The target was a PIN domain protein from Spirochaetales, annotated as a predicted nucleic acid-binding protein; the sequence used may be just one domain of it. Its binding site combined the N-terminus, two strands and nearby loops and helices into a surface where positive side chains surround a small hydrophobic patch.

Target sequence: MSEIIIDSVCILEFLLNRKSKEVVQNTVGKSRLLAPDCLPCEIGNAVSKLIKKSLITVVDGVAVYHELARIPIRFIEPDIPSSIVIAGESGCSAYEAYYISLAKQLSLPLFTMNENMKEIAISRGVKCL

Starting minibinder, 88 residues: MSNKEKLKKAFRKVLEKDLRDAAENFREYVEEYKAEGKLTRKKAGVYIAGIFWLWGYEEIDPDEVEEAAANTDPEEVVEYLEEVLAEL

Folding the sequences together gives this model.
């Protein structure tokens, strides 16, 4: 059974029925999904921004979060010291470092649509989907 | 209809290979969350319903599966998955 680390942008593409939803579904397949435990907070932040821009309603935003809860994701606490090292060496954000650190720690491929995260992950030996 | 009957009826709508993958996925979830002391019926029920929802099984009502599984021991839900697989 395959396992992948998935980022919040990929999850949002799926939850909001965006044009990349089919790419997300095809890439994920039947794999077990893992993510840093910050992912739900990242979704909440992204939804809040969409509401502020009047791109979705408050009711829609709450519904997105309830749908997130239905996605079978195993949330894992990342190694914070290792993530700080990655962020300091690469200049990426803390959240980007959490995903890269987890993928490296578990030796799992990373599925992300964030180009900066992807470039840094590849430079550190993480397979990207 | 009992929770067991509701769950097994839903599982019978799943293609054999997908049901086998779901059973393996859910069994590992139950084992891992039990070992970490964070396994609950409610979370497990959400998890198993979410697998079929994520995989696009539109003929399976995720709310019905979630409710039935949330009122069943997660280890029994694993048994029901395996019982349906044994029928195929």
């Amino acid at each position: 059974m395959s396992e992948i680390i998935i980022d919040s942008v990929c999850i949002l593409e799926f939850l909001l029925n965006r044009k990349s939803k089919e790419v997300v579904q095809n890439t994920v397949g039947k794999s077990r999904l893992l993510a840093p435990d910050c992912l739900p907070c990242e979704i909440g932040n992204a939804v809040s921004k969409l509401i502020k821009k009047s791109l979705i309603t408050v009711v829609d935003g709450v519904a997105v979060y309830h749908e997130l809860a239905r996605i079978p994701i195993r949330f894992i606490e990342p190694d914070i010291p290792s993530s700080i090292v990655i962020a300091g060496e690469s200049g990426c954000s803390a959240y980007e470092a959490y995903y890269i650190s987890l993928a490296k720690q578990l030796s799992l491929p990373l599925f992300t649509m964030n180009e900066n995260m992807k470039e840094i992950a590849i430079s550190r030996g993480v397979k990207c989907l | 209809m009992s929770n067991k009957e509701k769950l097994k009826k839903a599982f019978r709508k799943v293609l054999e290979k997908d049901l086998r993958d779901a059973a393996e996925n859910f069994r590992e979830y139950v084992e891992e969350y039990k070992a970490e002391g964070k396994l609950t019926r409610k979370k497990a029920g959400v998890y198993i319903a979410g697998i079929f929802w994520l995989w696009g099984y539109e003929e399976i009502d995720p709310d019905e599966v979630e409710e039935a599984a949330a009122n069943t021991d997660p280890e029994e839900v694993v048994e029901y998955l395996e019982e349906v697989l044994a029928e195929l």

All structures and binding effects here were computed, not measured, and may be mistaken.

In the starting model, binder helix 2 ran past target M1, K30, R32 and R74. Helix 3 laid aromatic and aliphatic side chains against target F14 and P72, and helix 4 met target R70. Every substitution below was made in the binder and compared with the best design so far, initially the starting sequence.

The first variant, D18F/P62R, replaced an aspartate resting against target K30 and a proline resting against target R70. It was predicted to destabilize the complex. No reliable binding pose emerged. Removing an acid near a lysine and adding an arginine near another arginine could both be unfavorable, but their effects were not separated.

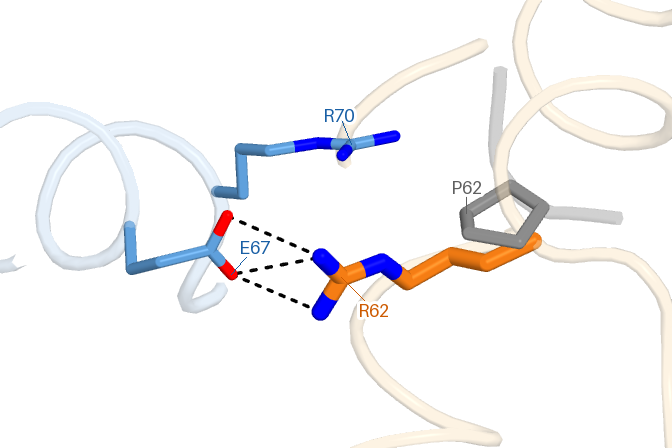
P62R near target E67 and R70, with the old side chain gray, the new one orange and target residues blue. Throughout, dashed lines are the polar contacts of just the one model drawn; the text counts only contacts that most of the models share.

N25E/W55F changed a helix 2 asparagine touching target M1 and R32, and a helix 3 tryptophan lying against target K30. The prediction was a less stable complex, with the binder's placement uncertain. The smaller ring may have covered the lysine less well, although the glutamate could also have been responsible.

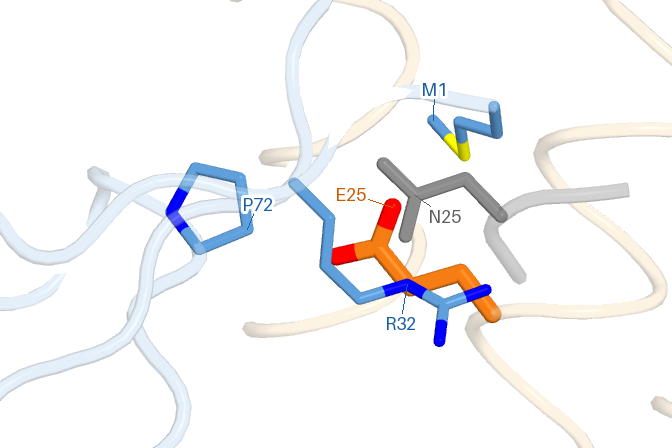
N25E with target M1, R32 and P72.

N25H altered the same asparagine, beside target M1 and R32, on its own. Predicted stability was about unchanged. Histidine kept both contacts, and small gains and losses appeared elsewhere, suggesting that the position had room for a polar ring.

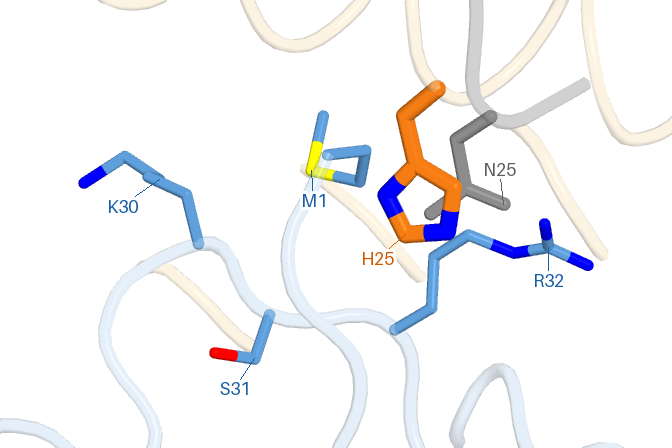
N25H among target M1, K30, S31 and R32.

In helix 3, L54M replaced a leucine that sat against target F14 and P72. This was predicted to neither stabilize nor destabilize the complex appreciably. Methionine kept target P72 and exchanged F14 for L33 and I71, apparently trading one set of hydrophobic contacts for a comparable one.

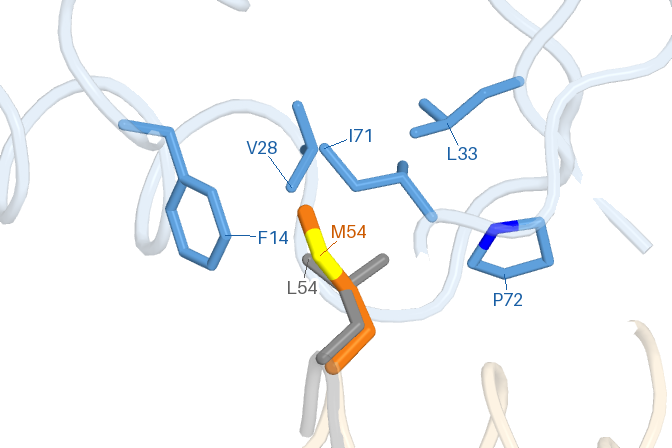
L54M with target F14, V28, L33, I71 and P72.

G50Y put a tyrosine in place of a helix 3 glycine that only grazed target R70 and P72. A large destabilization was predicted, and the binder could not be placed reliably. The glycine probably allowed the helix to approach the target closely, leaving no space for a ring.

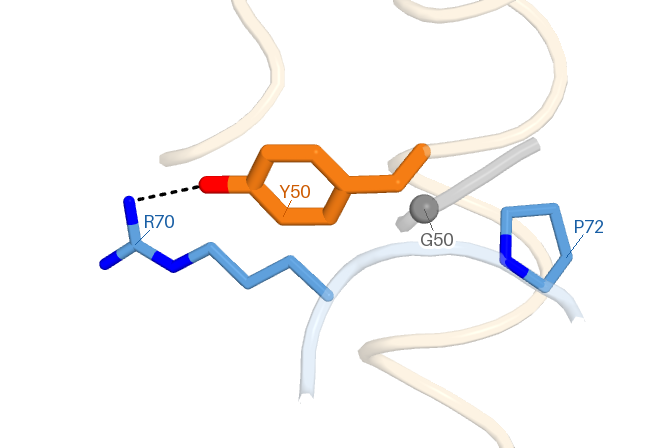
G50Y beside target R70 and P72.

D63S exchanged a helix 4 aspartate that formed a salt bridge with target R70. The complex was predicted to be about as stable as before. Serine made only slight contact with the arginine, so this salt bridge seemed dispensable on its own.

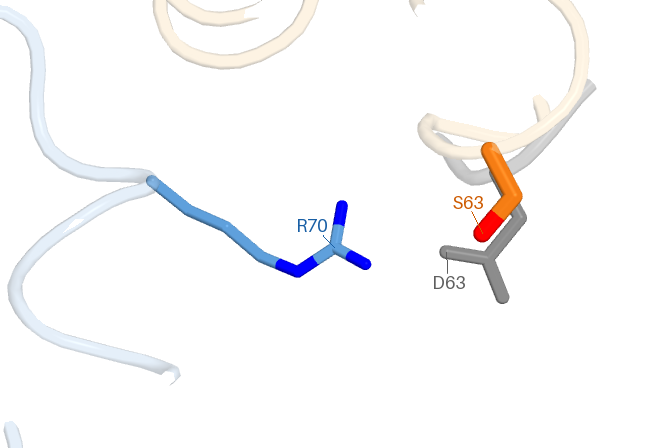
D63S and target R70.

E36D shortened the helix 2 glutamate that paired with target R74. It left predicted stability essentially level. Aspartate made no lasting contact with the target, but binder E32 also paired with that arginine and may have been enough. None of the substitutions up to this point was kept.

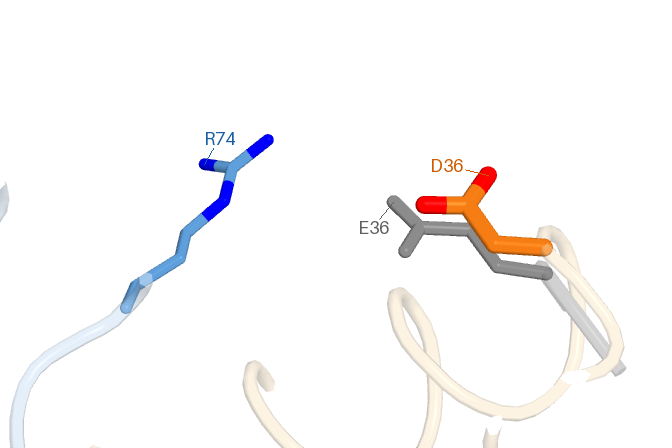
E36D and target R74.

V46L/P62V changed a helix 3 valine at the fringe of target A69 and R70, together with the proline against target R70. The pair was predicted to stabilize the complex and became the best design so far. Both new residues touched the target only lightly. On helix 2, binder E24 gained a salt bridge to target R32 and binder E28 one to target R74, while binder E32 lost its bridge to target R32. The local contacts did not explain the gain, and neither substitution could be credited alone.

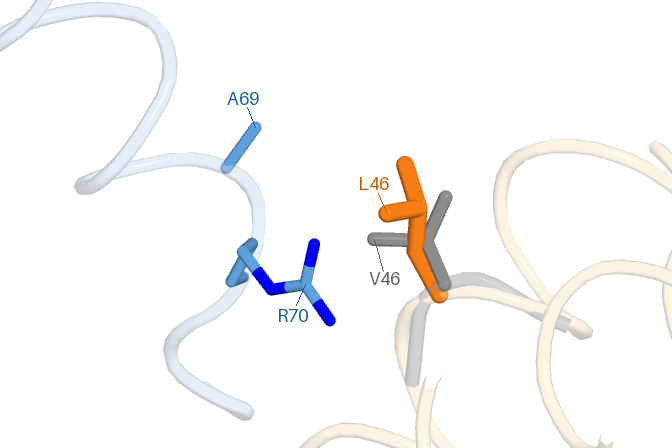
V46L next to target A69 and R70.

On this background, D18N/D63T replaced two aspartates, salt-bridged to target K30 and R70 respectively. The calculation indicated a strongly destabilized complex and gave no dependable pose. Since serine had been tolerated at binder position 63, suspicion fell on the lost charge at 18, though threonine or the combined loss of two acids could have mattered.

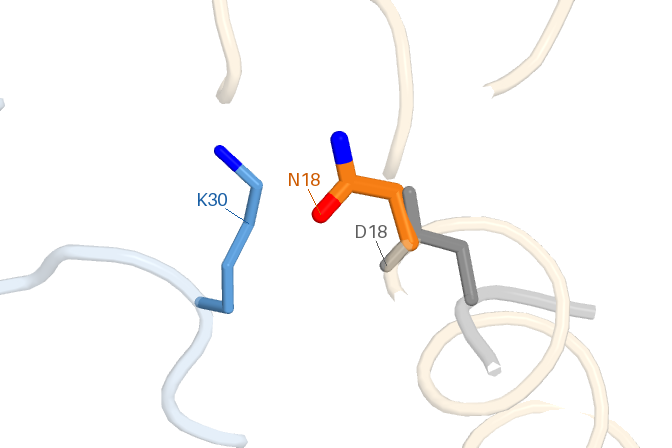
D18N and target K30.

Y29Q/G50L replaced a helix 2 tyrosine in marginal contact with target R74 and the glycine near target R70 and P72. This variant was predicted to destabilize the complex greatly. Its docking was unresolved, as with G50Y, which was consistent with crowding at position 50, although the glutamine's share was unknown.

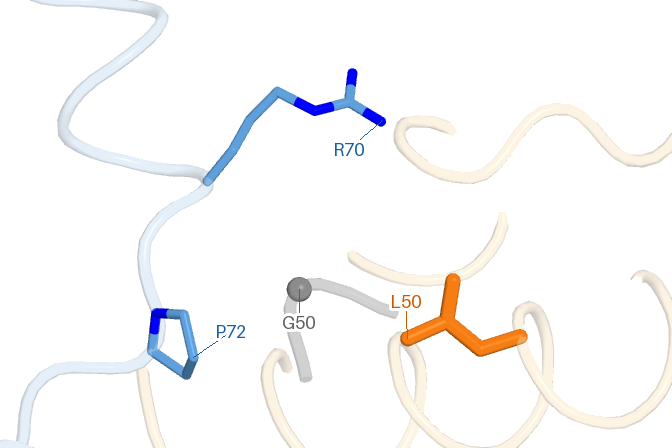
G50L near target R70 and P72, with the variant laid onto the earlier design's pose.

G50L/E66Q combined the same glycine substitution with a change to binder E66, which formed a salt bridge with target R70. Predicted stability fell sharply, and again no trustworthy pose was found. Losing the charge may have contributed, but a bulky residue at position 50 was the common feature of three strongly destabilized models.

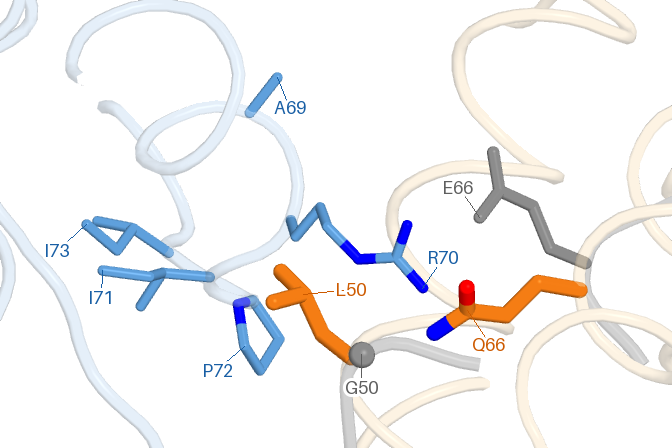
G50L/E66Q with target A69, R70, I71, P72 and I73, the variant laid onto the earlier design's pose.

Y33H/Y47F altered two tyrosines: binder Y33 hydrogen-bonded to the backbone of target F75, and binder Y47 lay against target P72 and R74. Together they were predicted to destabilize the complex. Phenylalanine preserved the contacts at 47, whereas histidine lost steady contact with the target. The likelier cause was that the shorter histidine could not reach the strand's backbone.

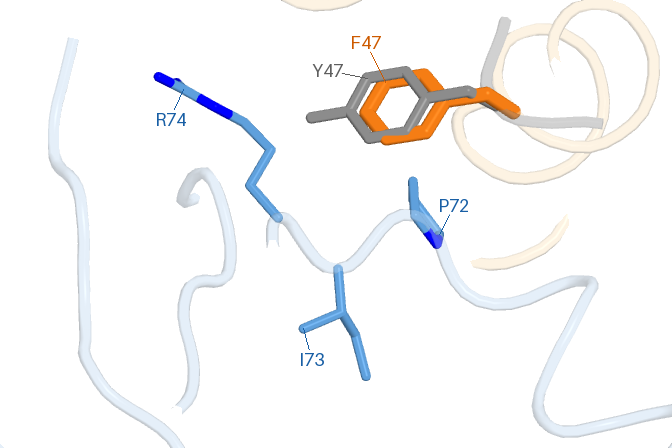
Y47F against target P72, I73 and R74.

Y29F/L46Y changed two peripheral residues, the tyrosine skimming target R74 and the leucine skimming target A69 and R70. Little change in stability was predicted. Phenylalanine remained marginal, and the new tyrosine settled against target A69. These edge positions appeared to accept aromatic rings without much benefit.

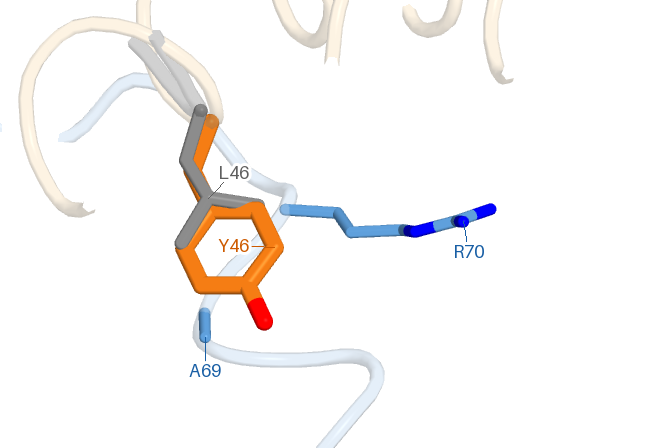
L46Y beside target A69 and R70.

Y29E placed an acid at the position where tyrosine lightly touched target R74. The modelled complex was about equally stable. Glutamate formed salt bridges with target R32 and R74, but binder E24 and N25 lost interactions with target R32. With several acids already nearby, the new one may merely have competed for the same arginines.

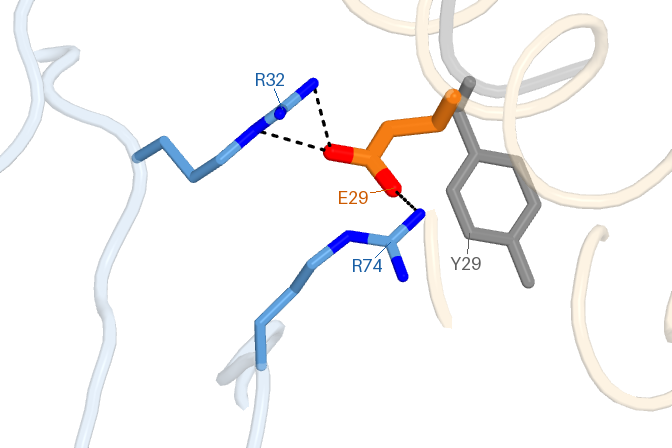
Y29E with target R32 and R74, the old binder laid onto the new pose.

D21I replaced a helix 2 aspartate that lay against target M1. It was predicted to stabilize the complex greatly and was carried forward with V46L/P62V. Isoleucine contacted target K30 instead. Binder E24 and N25 regained target M1, and binder E32 regained its bridge to target R32, while the bridges acquired by binder E24 and E28 disappeared. A nonpolar side chain plausibly suited the hydrocarbon stem of the lysine and helped helix 2 settle.

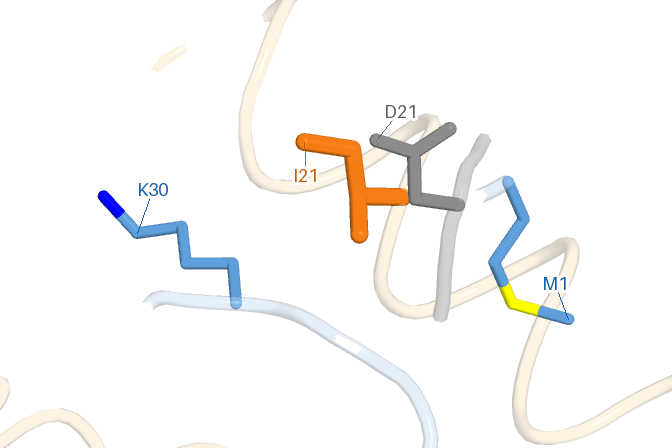
D21I with target M1 and K30.

Y29R/E36I changed the tyrosine, now just brushing target R32, and the glutamate bridged to target R74. The result was a large predicted destabilization. The new arginine lay against target R74, bringing like charges together, and isoleucine made no persistent contact. The bridge from binder E32 to target R32 and the hydrogen bond from binder Y33 to target F75 were also lost. Earlier substitutions at both positions had been tolerated, so the likely problem was adding positive charge while removing negative charge beside the arginines.

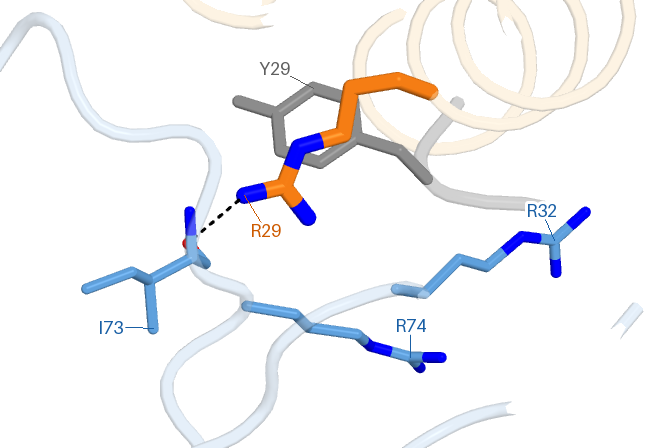
Y29R with target R32, I73 and R74.

D18E/E32V lengthened the acid paired with target K30 and replaced the glutamate bridging target R32 and R74. This was predicted to leave the complex much less stable. E18 retained the lysine contacts, while V32 still touched target R74 but formed neither salt bridge. Loss of that double pairing was the more probable cause, although it was not tested alone.

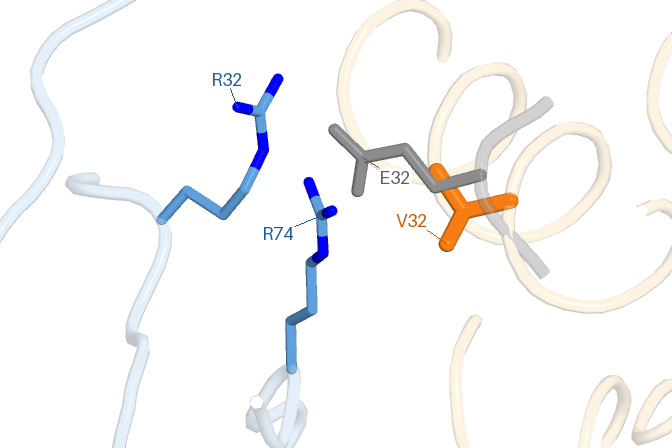
E32V with target R32 and R74.

N25H/E31R revisited the asparagine against target M1 and R32 and changed a helix 2 glutamate that had no consistent target contact. The combination was predicted to stabilize the complex and was kept. Histidine touched target M1, S31 and R32 and hydrogen-bonded to the backbone of target K30, while binder R31 stayed clear of the target. Binder E28 lost both an unfavorable approach to target E3 and a salt bridge to target R32. The new hydrogen bond may have helped, but N25H alone had been neutral in the starting design, so the gain could have depended on E31R or on the intervening substitutions.

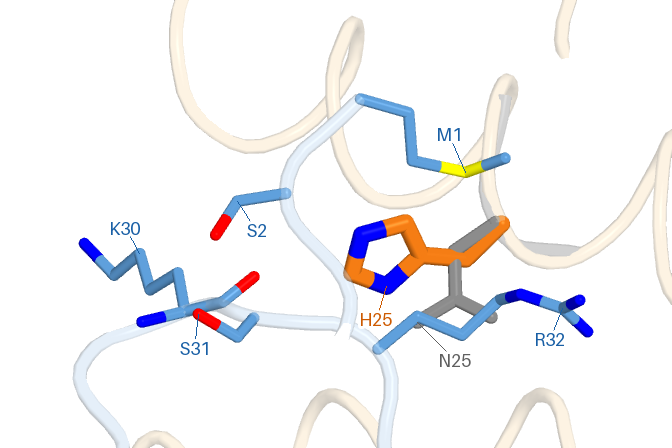
N25H among target M1, S2, K30, S31 and R32.

The best design overall carried D21I/N25H/E31R/V46L/P62V. It was predicted to form a far more stable complex than the starting design, with a confidently modelled interface.

Final sequence: MSNKEKLKKAFRKVLEKDLRIAAEHFREYVREYKAEGKLTRKKAGLYIAGIFWLWGYEEIDVDEVEEAAANTDPEEVVEYLEEVLAEL

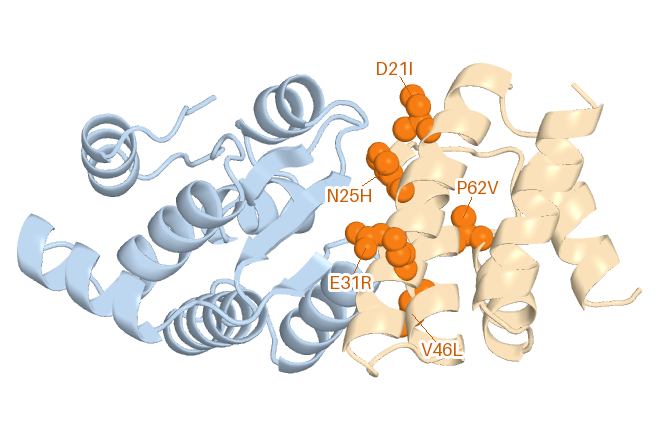
The whole final complex, with the target pale blue, the binder pale orange and side chains that differ from the start as orange spheres.

Against this target, the predictions favored a close-fitting hydrophobic center bordered by acids. Binder Y47, I51, W53 and L54 covered the patch around target F14 and P72, with methionine an acceptable alternative at 54 and glycine preferred at 50. Target R32 and R74 were best met by a glutamate at binder position 32, and the backbone of target F75 by a tyrosine at 33. Around target K30, the models favored an acid at binder position 18, tryptophan at 55 and, in the final background, histidine at 25. Isoleucine at 21 gave the clearest single gain, although its direct contact was not evident in the final model.

The salt bridges from binder E36 and D63 could each be given up with little predicted cost, and an extra acid at 29 added nothing appreciable. The predictions argued against bulk at position 50, against removing the acids at 18 or 32, and against placing positive charge directly beside the target's arginines, though much of that evidence came from paired substitutions.